# Side-chain changes at the interface of a minibinder and a HicA toxin

The target was a type II toxin-antitoxin system HicA family toxin from Oscillatoriales.

Target sequence: MPTSGFYKLPELDLSDIAIEDVINYVTNHGWKPSKNHSSHLLIFDGPVDNYGEPIRLVLPTNHNYTDAELRMTEAIDLLANVEERDHQEILESLKEIQKQYVSN

Starting minibinder sequence: MNDEEKRAYVVGRMAEFADTIHRLAGDDSVEEVKKKHLEELMKVPVKDLYDIAKKQFKELLKKFEDKLTEEQIYDLTLGFGQAMAPLLLR

All structures and outcomes described here were computed, and no affinity was measured.

## Helix 4 and its adjoining loop

The first variant combined D75W and L89R. The binder's Asp75, in helix 4, only grazed target Ser38, Leu41 and Arg71, while its Leu89, in the following loop, rested against target Ile55 and Val82. The variant was a poorer predicted binder, and the starting design remained the incumbent. Trp75 lay against target Leu41 and Arg71. Arg89 kept target Val82, formed a salt bridge with Glu84 and made a backbone hydrogen bond to Asn50, but left Ile55. That lost hydrophobic contact may have outweighed the gains, although either edit could have been responsible.

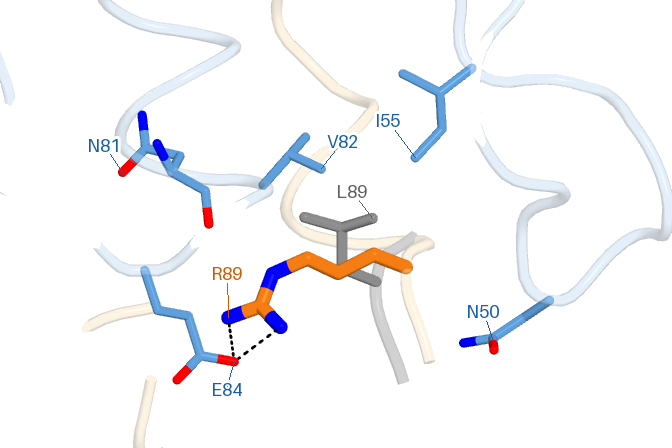
L89R is shown near Asn50, Ile55, Val82 and Glu84, with the old side chain gray, the new one orange and target residues blue. Each close-up shows one of several predicted models, with close polar atoms joined by dashes; the text counts only contacts that most of the models share.

## Helices 1, 2 and 4

The next variant paired V11T with E71V. Binder Val11 had touched target Phe6, and binder Glu71 had formed a hydrogen bond with target His40. Predicted binding was essentially unchanged, so the incumbent stayed. Thr11 lay against target Gly5 instead, and Val71 found no lasting partner. Neither original contact appeared indispensable, unless the edits offset each other.

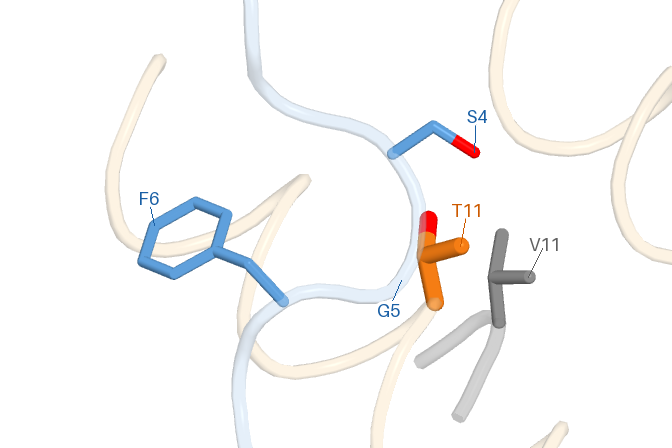
V11T is shown beside target Ser4, Gly5 and Phe6.

Y9E and K35F replaced the binder's Tyr9, which lay against target Tyr7, and its Lys35, which had no stable target contact. The result was a much poorer predicted binder. No reliable arrangement of the complex emerged, leaving no new contacts to interpret. Glutamate may have sacrificed packing while placing a negative charge near target Asp77, but an effect of K35F could not be excluded.

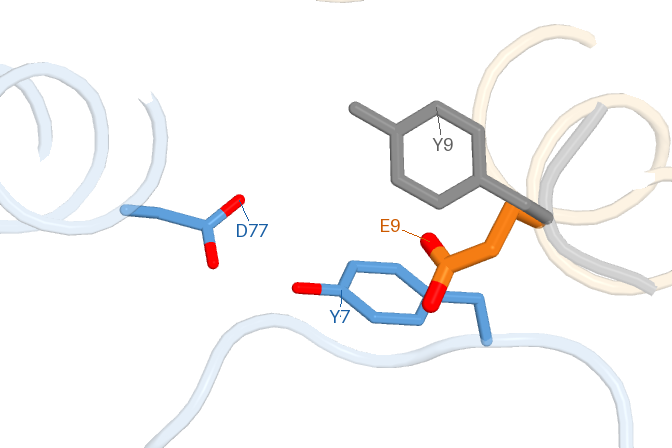
Y9E is shown near target Tyr7 and Asp77, with the variant superimposed on the earlier design's pose.

Q82R altered a helix 4 glutamine that contacted target Val58 and Leu78 and formed a hydrogen bond with the Val58 backbone. This single edit gave a far poorer predicted binder, which could not be placed on the target with confidence. A hydrogen bond to a strand backbone demands precise geometry, and the longer, charged arginine probably could not fit where the neutral amide had.

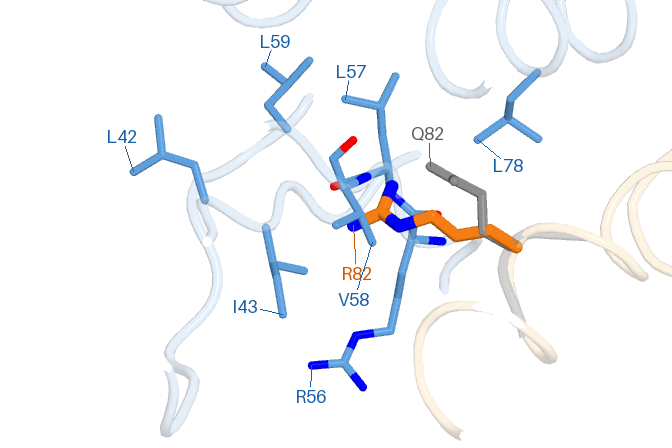
Q82R is overlaid on the earlier design's pose, among target residues including Ile43, Arg56, Val58 and Leu78.

Y9V was combined with E39K, changing the binder tyrosine beside target Tyr7 and a helix 2 glutamate with no persistent target partner. This variant was also a much poorer predicted binder, and its binding mode was unresolved. Valine may have been too short to reach target Tyr7, though the charge reversal at binder position 39 confounded that reading.

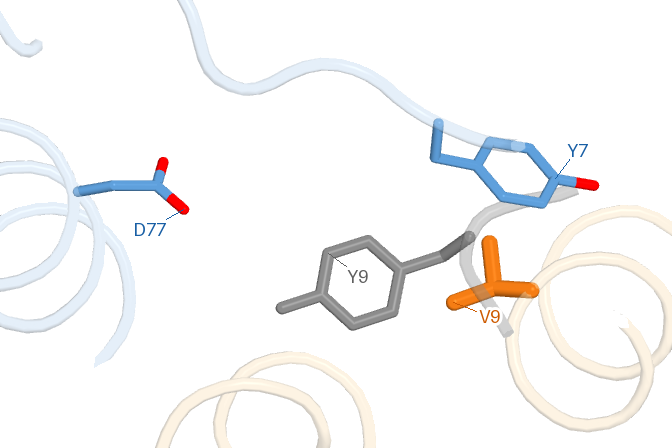
Y9V is shown with target Tyr7 and Asp77.

M42E introduced a charge in helix 2, at a methionine that made no consistent contact with the target. The variant was neither a better nor a poorer predicted binder and was not retained. Glu42 likewise stayed unengaged, which plausibly explained the tolerance.

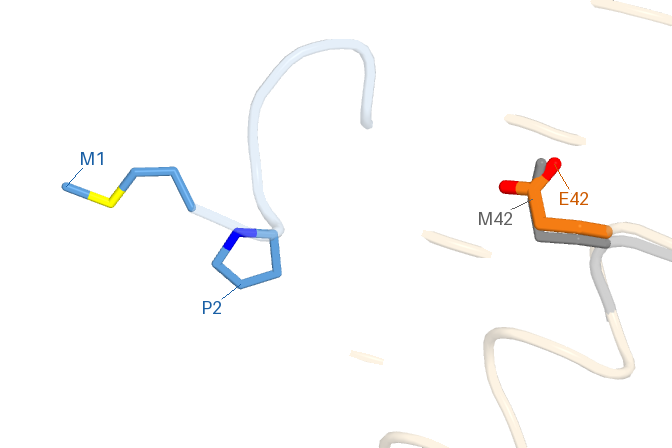
M42E is shown with target Met1 and Pro2.

V11L lengthened the helix 1 side chain that touched target Phe6. It produced a far better predicted binder, which became the incumbent. Leu11 still contacted Phe6, and binder Ala15 and Met42 now met the same target residue. Leucine's extra reach seemingly helped seat the aromatic ring in a hydrophobic patch shared by helices 1 and 2. A conservative edit could thus change what its neighbours contributed.

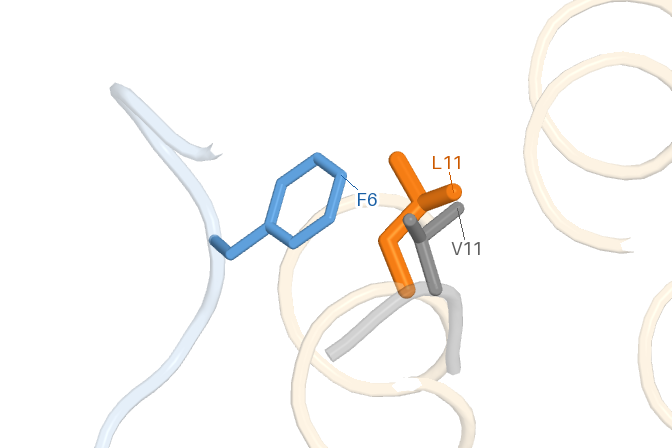
V11L is shown against target Phe6.

A85L enlarged a helix 4 alanine that sat against target Ile55. The variant was a much poorer predicted binder than the Leu11 incumbent, and no dependable model of its complex was obtained. The methyl group probably already filled the available space, so that leucine would have held the helix away from the target strand.

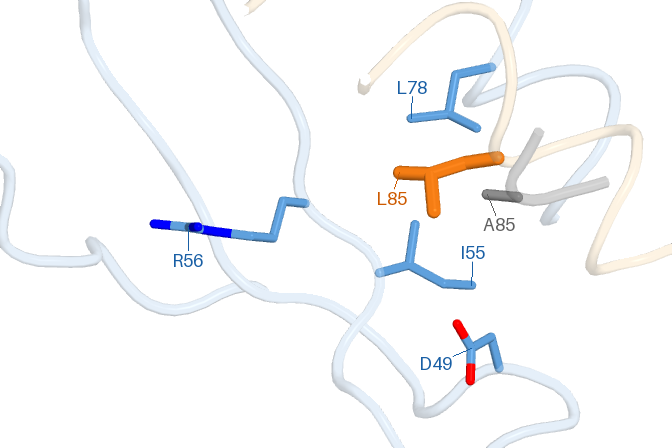
A85L is shown among target Asp49, Ile55, Arg56 and Leu78.

## Helix 1 beside target Tyr7

R13I and E16H were introduced together. In the incumbent, binder Arg13 touched target Tyr7 and formed salt bridges with Glu74 and Asp77, whereas binder Glu16 only brushed target Tyr7 and Leu9. A far poorer predicted binder resulted. Both new side chains contacted Tyr7, but the salt bridges were gone and the binder shifted. Its Ala8 lost a backbone hydrogen bond with target Tyr7, and its Ala15 and Leu38 left target Phe6. New contacts from binder Leu78 to target Val58 and binder Ala83 to target Tyr7 did not compensate. Loss of the charge pairing was a likely cause, although E16H may have contributed.

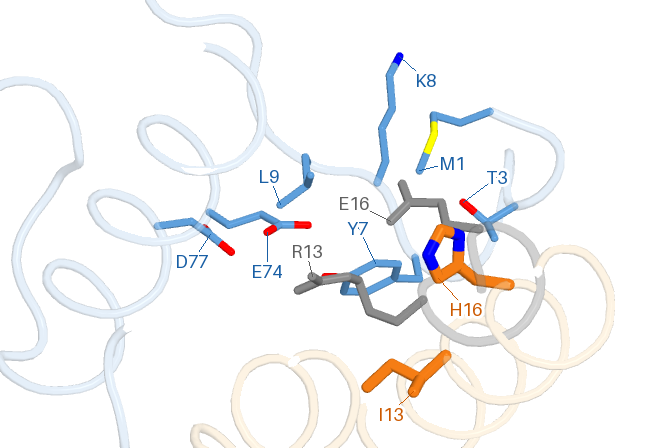
R13I and E16H are shown with target residues including Tyr7, Leu9, Glu74 and Asp77.

R13H changed the same bridging arginine, accompanied by E71T at the binder glutamate hydrogen-bonded to target His40. This pair made a poorer predicted binder. His13 kept target Tyr7 but neither salt bridge, Thr71 scarcely reached His40, and binder Pro86 gained a contact with target Leu78. Histidine is shorter than arginine and mostly neutral, so the result again suggested a need for positive charge here, without isolating it.

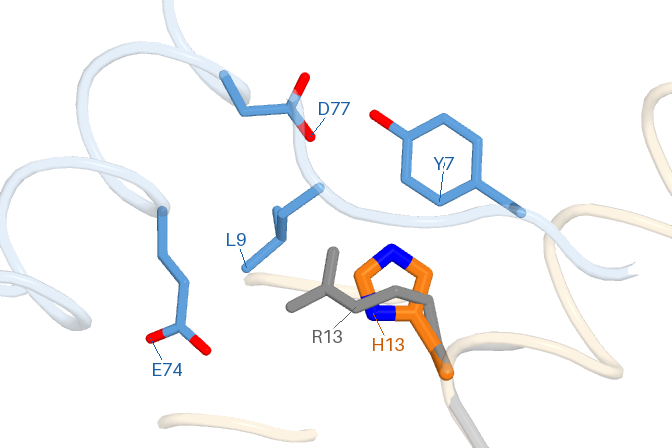
R13H is shown near target Tyr7, Leu9, Glu74 and Asp77.

Y9H and V33T exchanged the binder tyrosine next to target Tyr7 and a helix 2 valine without a regular target contact. The variant proved a much poorer predicted binder. His9 still touched Tyr7 and Thr33 remained unengaged, yet binder Ala15 and Met42 both lost target Phe6. The packing around that ring may have loosened, but the contacts at the edited positions did not explain why.

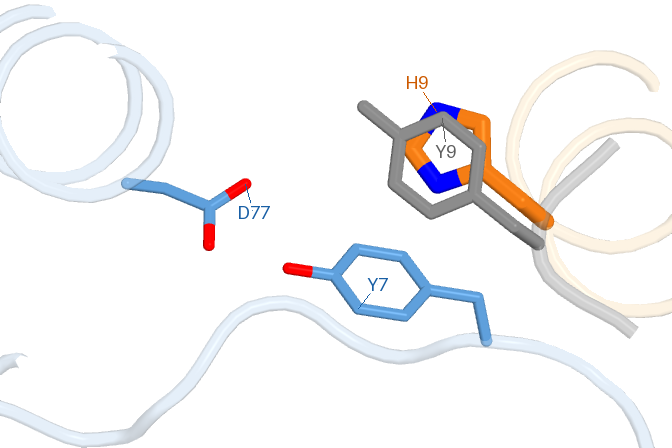
Y9H is shown beside target Tyr7 and Asp77.

## Around the target's charged helix

G79D added a side chain to helix 4 where glycine had made no sustained target contact. The variant was a better predicted binder and became the incumbent, carrying Asp79 alongside Leu11. Asp79 formed a salt bridge with target Arg71, though it also lay near the negative charge of target Glu74. The attraction apparently outweighed the repulsion.

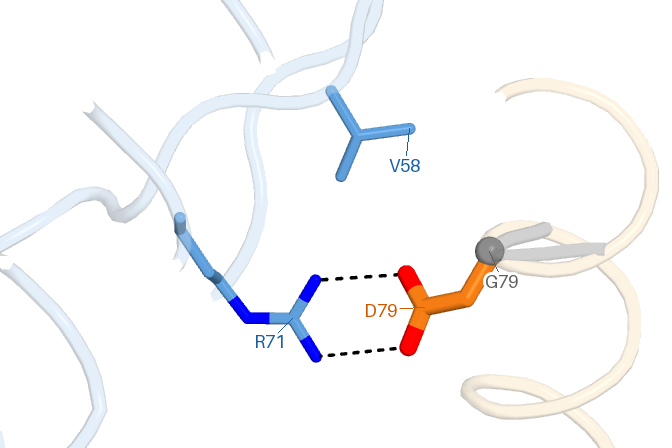
G79D is shown with target Val58 and Arg71.

E16M and D75A removed two acidic binder residues. Glu16 had lightly touched target Tyr7, Lys8 and Leu9, and Asp75 in this incumbent formed a hydrogen bond with target His40. Together the edits yielded a better predicted binder, and both were carried forward. Met16 settled against Tyr7, Lys8 and Leu9, while Ala75 only skimmed target Leu41 and Arg71. Binder Glu71 lost its packing with His40, and binder Asp79 no longer lay close to target Glu74. Added nonpolar contact, reduced repulsion or both could have accounted for the gain.

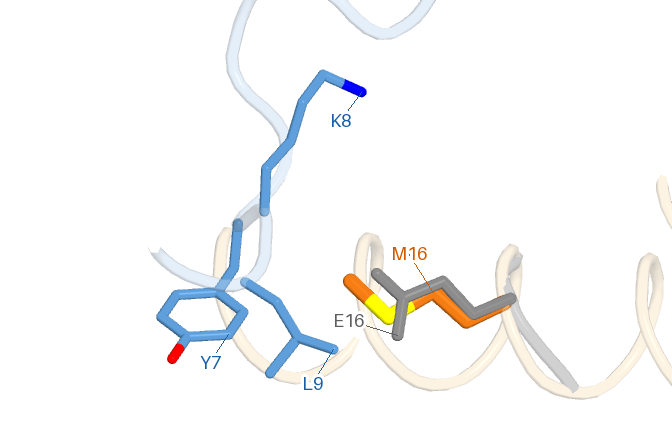
E16M is shown alongside target Tyr7, Lys8 and Leu9.

Y9R and V44A replaced the binder tyrosine resting on target Tyr7 and a loop valine with no steady partner on the target. The outcome was a better predicted binder, which took over as the incumbent. Arg9 preserved the packing with target Tyr7, added a hydrogen bond to it and formed a salt bridge with Asp77, while Ala44 stayed unengaged. Binder Arg13 gained target Leu9 and binder Leu89 gained target Asn81, although Met16 released Tyr7 and Lys8. Arginine offered both reach and positive charge, which may explain why it fared differently from glutamate, valine and histidine. Each of those substitutions, like this one, came with a second edit.

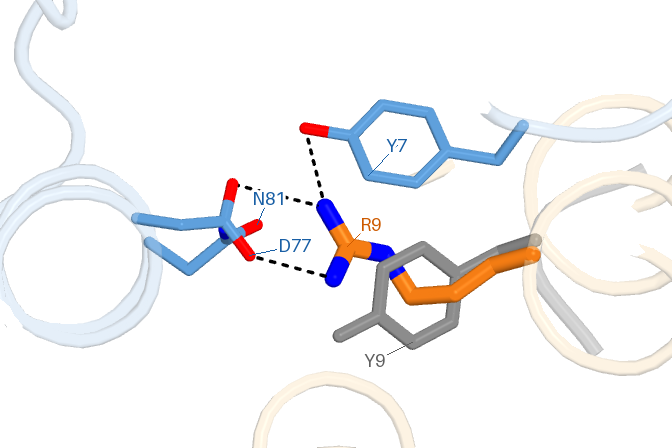
Y9R is shown with target Tyr7, Asp77 and Asn81.

## Hydrophobic contacts at target Phe6 and Ile55

L11V restored the original residue at the binder position where leucine contacted target Phe6. The reversion was a poorer predicted binder, so leucine stayed. Val11 still touched Phe6, but binder Ala15 no longer did. Binder Arg13 also exchanged target Leu9 for Tyr7 and lost its salt bridge with Asp77. This single edit supported the inference that leucine helped position the surrounding helix on the target.

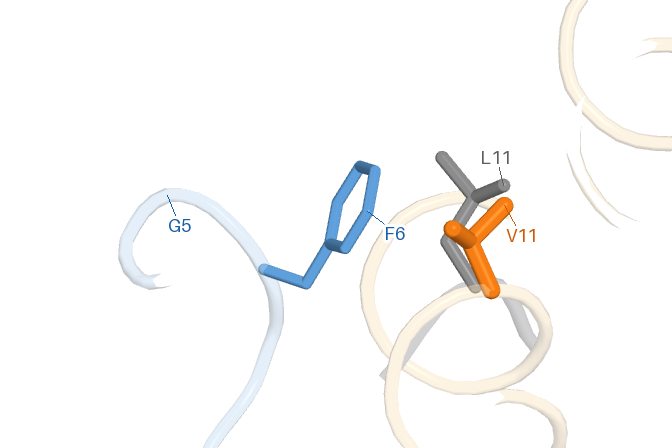
L11V is shown next to target Gly5 and Phe6.

E71L and L89S changed binder Glu71, by then only marginally in contact with target Ser38 and His40, and binder Leu89, which lay against target Ile55, Asn81 and Val82. The variant was a far poorer predicted binder. Leu71 merely grazed target His37, and Ser89 hardly reached target Asn50 and Ile55. Binder Met16 also replaced Arg13 against target Leu9. Since an earlier variant had tolerated valine at position 71, the loss of hydrophobic bulk at position 89 was the likelier cause.

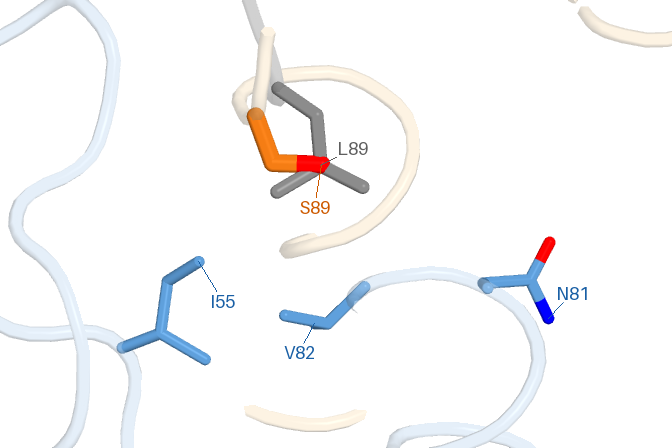
L89S is shown with target Ile55, Asn81 and Val82.

A15K placed a long, charged side chain where a binder alanine had touched target Phe6. The variant was a comparable predicted binder, and the incumbent was kept. Lys15 maintained the Phe6 contact, perhaps through its aliphatic stem, while binder Tyr50 lost its contact with target Tyr51.

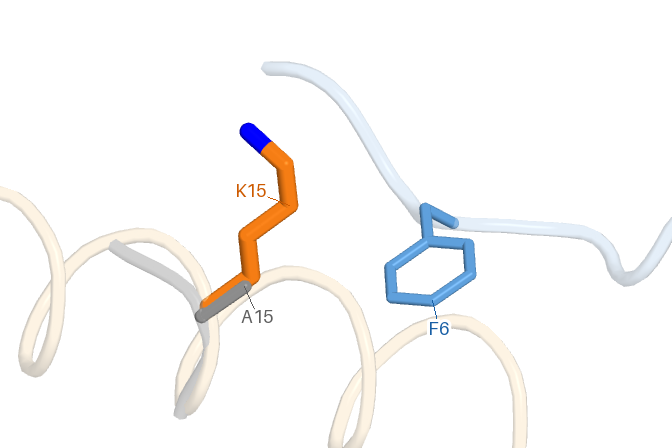
A15K is shown beside target Phe6.

## The interface as a whole

The best design carried Y9R, V11L, E16M, V44A, D75A and G79D. It was a far better predicted binder than the starting design, and its interface was modelled with confidence.

Final minibinder sequence: MNDEEKRARVLGRMAMFADTIHRLAGDDSVEEVKKKHLEELMKAPVKDLYDIAKKQFKELLKKFEDKLTEEQIYALTLDFGQAMAPLLLR

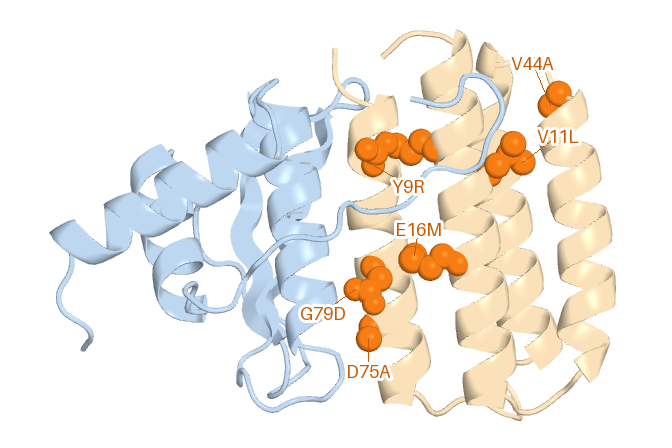
The final complex is shown with the target pale blue, the binder pale orange and the side chains that differ from the start as orange spheres.

On binder helix 1, the predictions favored leucine at position 11, which joined Ala15 and the helix 2 residues Leu38 and Met42 around target Phe6, next to the backbone hydrogen bond between binder Ala8 and target Tyr7. They also favored arginines at binder positions 9 and 13, facing the acidic patch of target Glu74 and Asp77. Methionine at position 16 and alanine at 75 were favored as a pair, although neither held a steady contact in the final model.

Along binder helix 4 and its loop, the favored design placed an acid at position 79 opposite target Arg71, glutamine at 82 against the target Val58 backbone, a small residue at 85 against target Ile55, and leucine at 89 over target Ile55 and Val82. Binder Tyr74, Leu78, Pro86 and Leu88 also formed part of this surface but were never varied.

The predictions argued most directly against arginine at binder position 82, extra bulk at 85 and a return to valine at 11. Paired edits further suggested avoiding short or acidic residues at 9, loss of the positive charge at 13 and polar replacements at 89.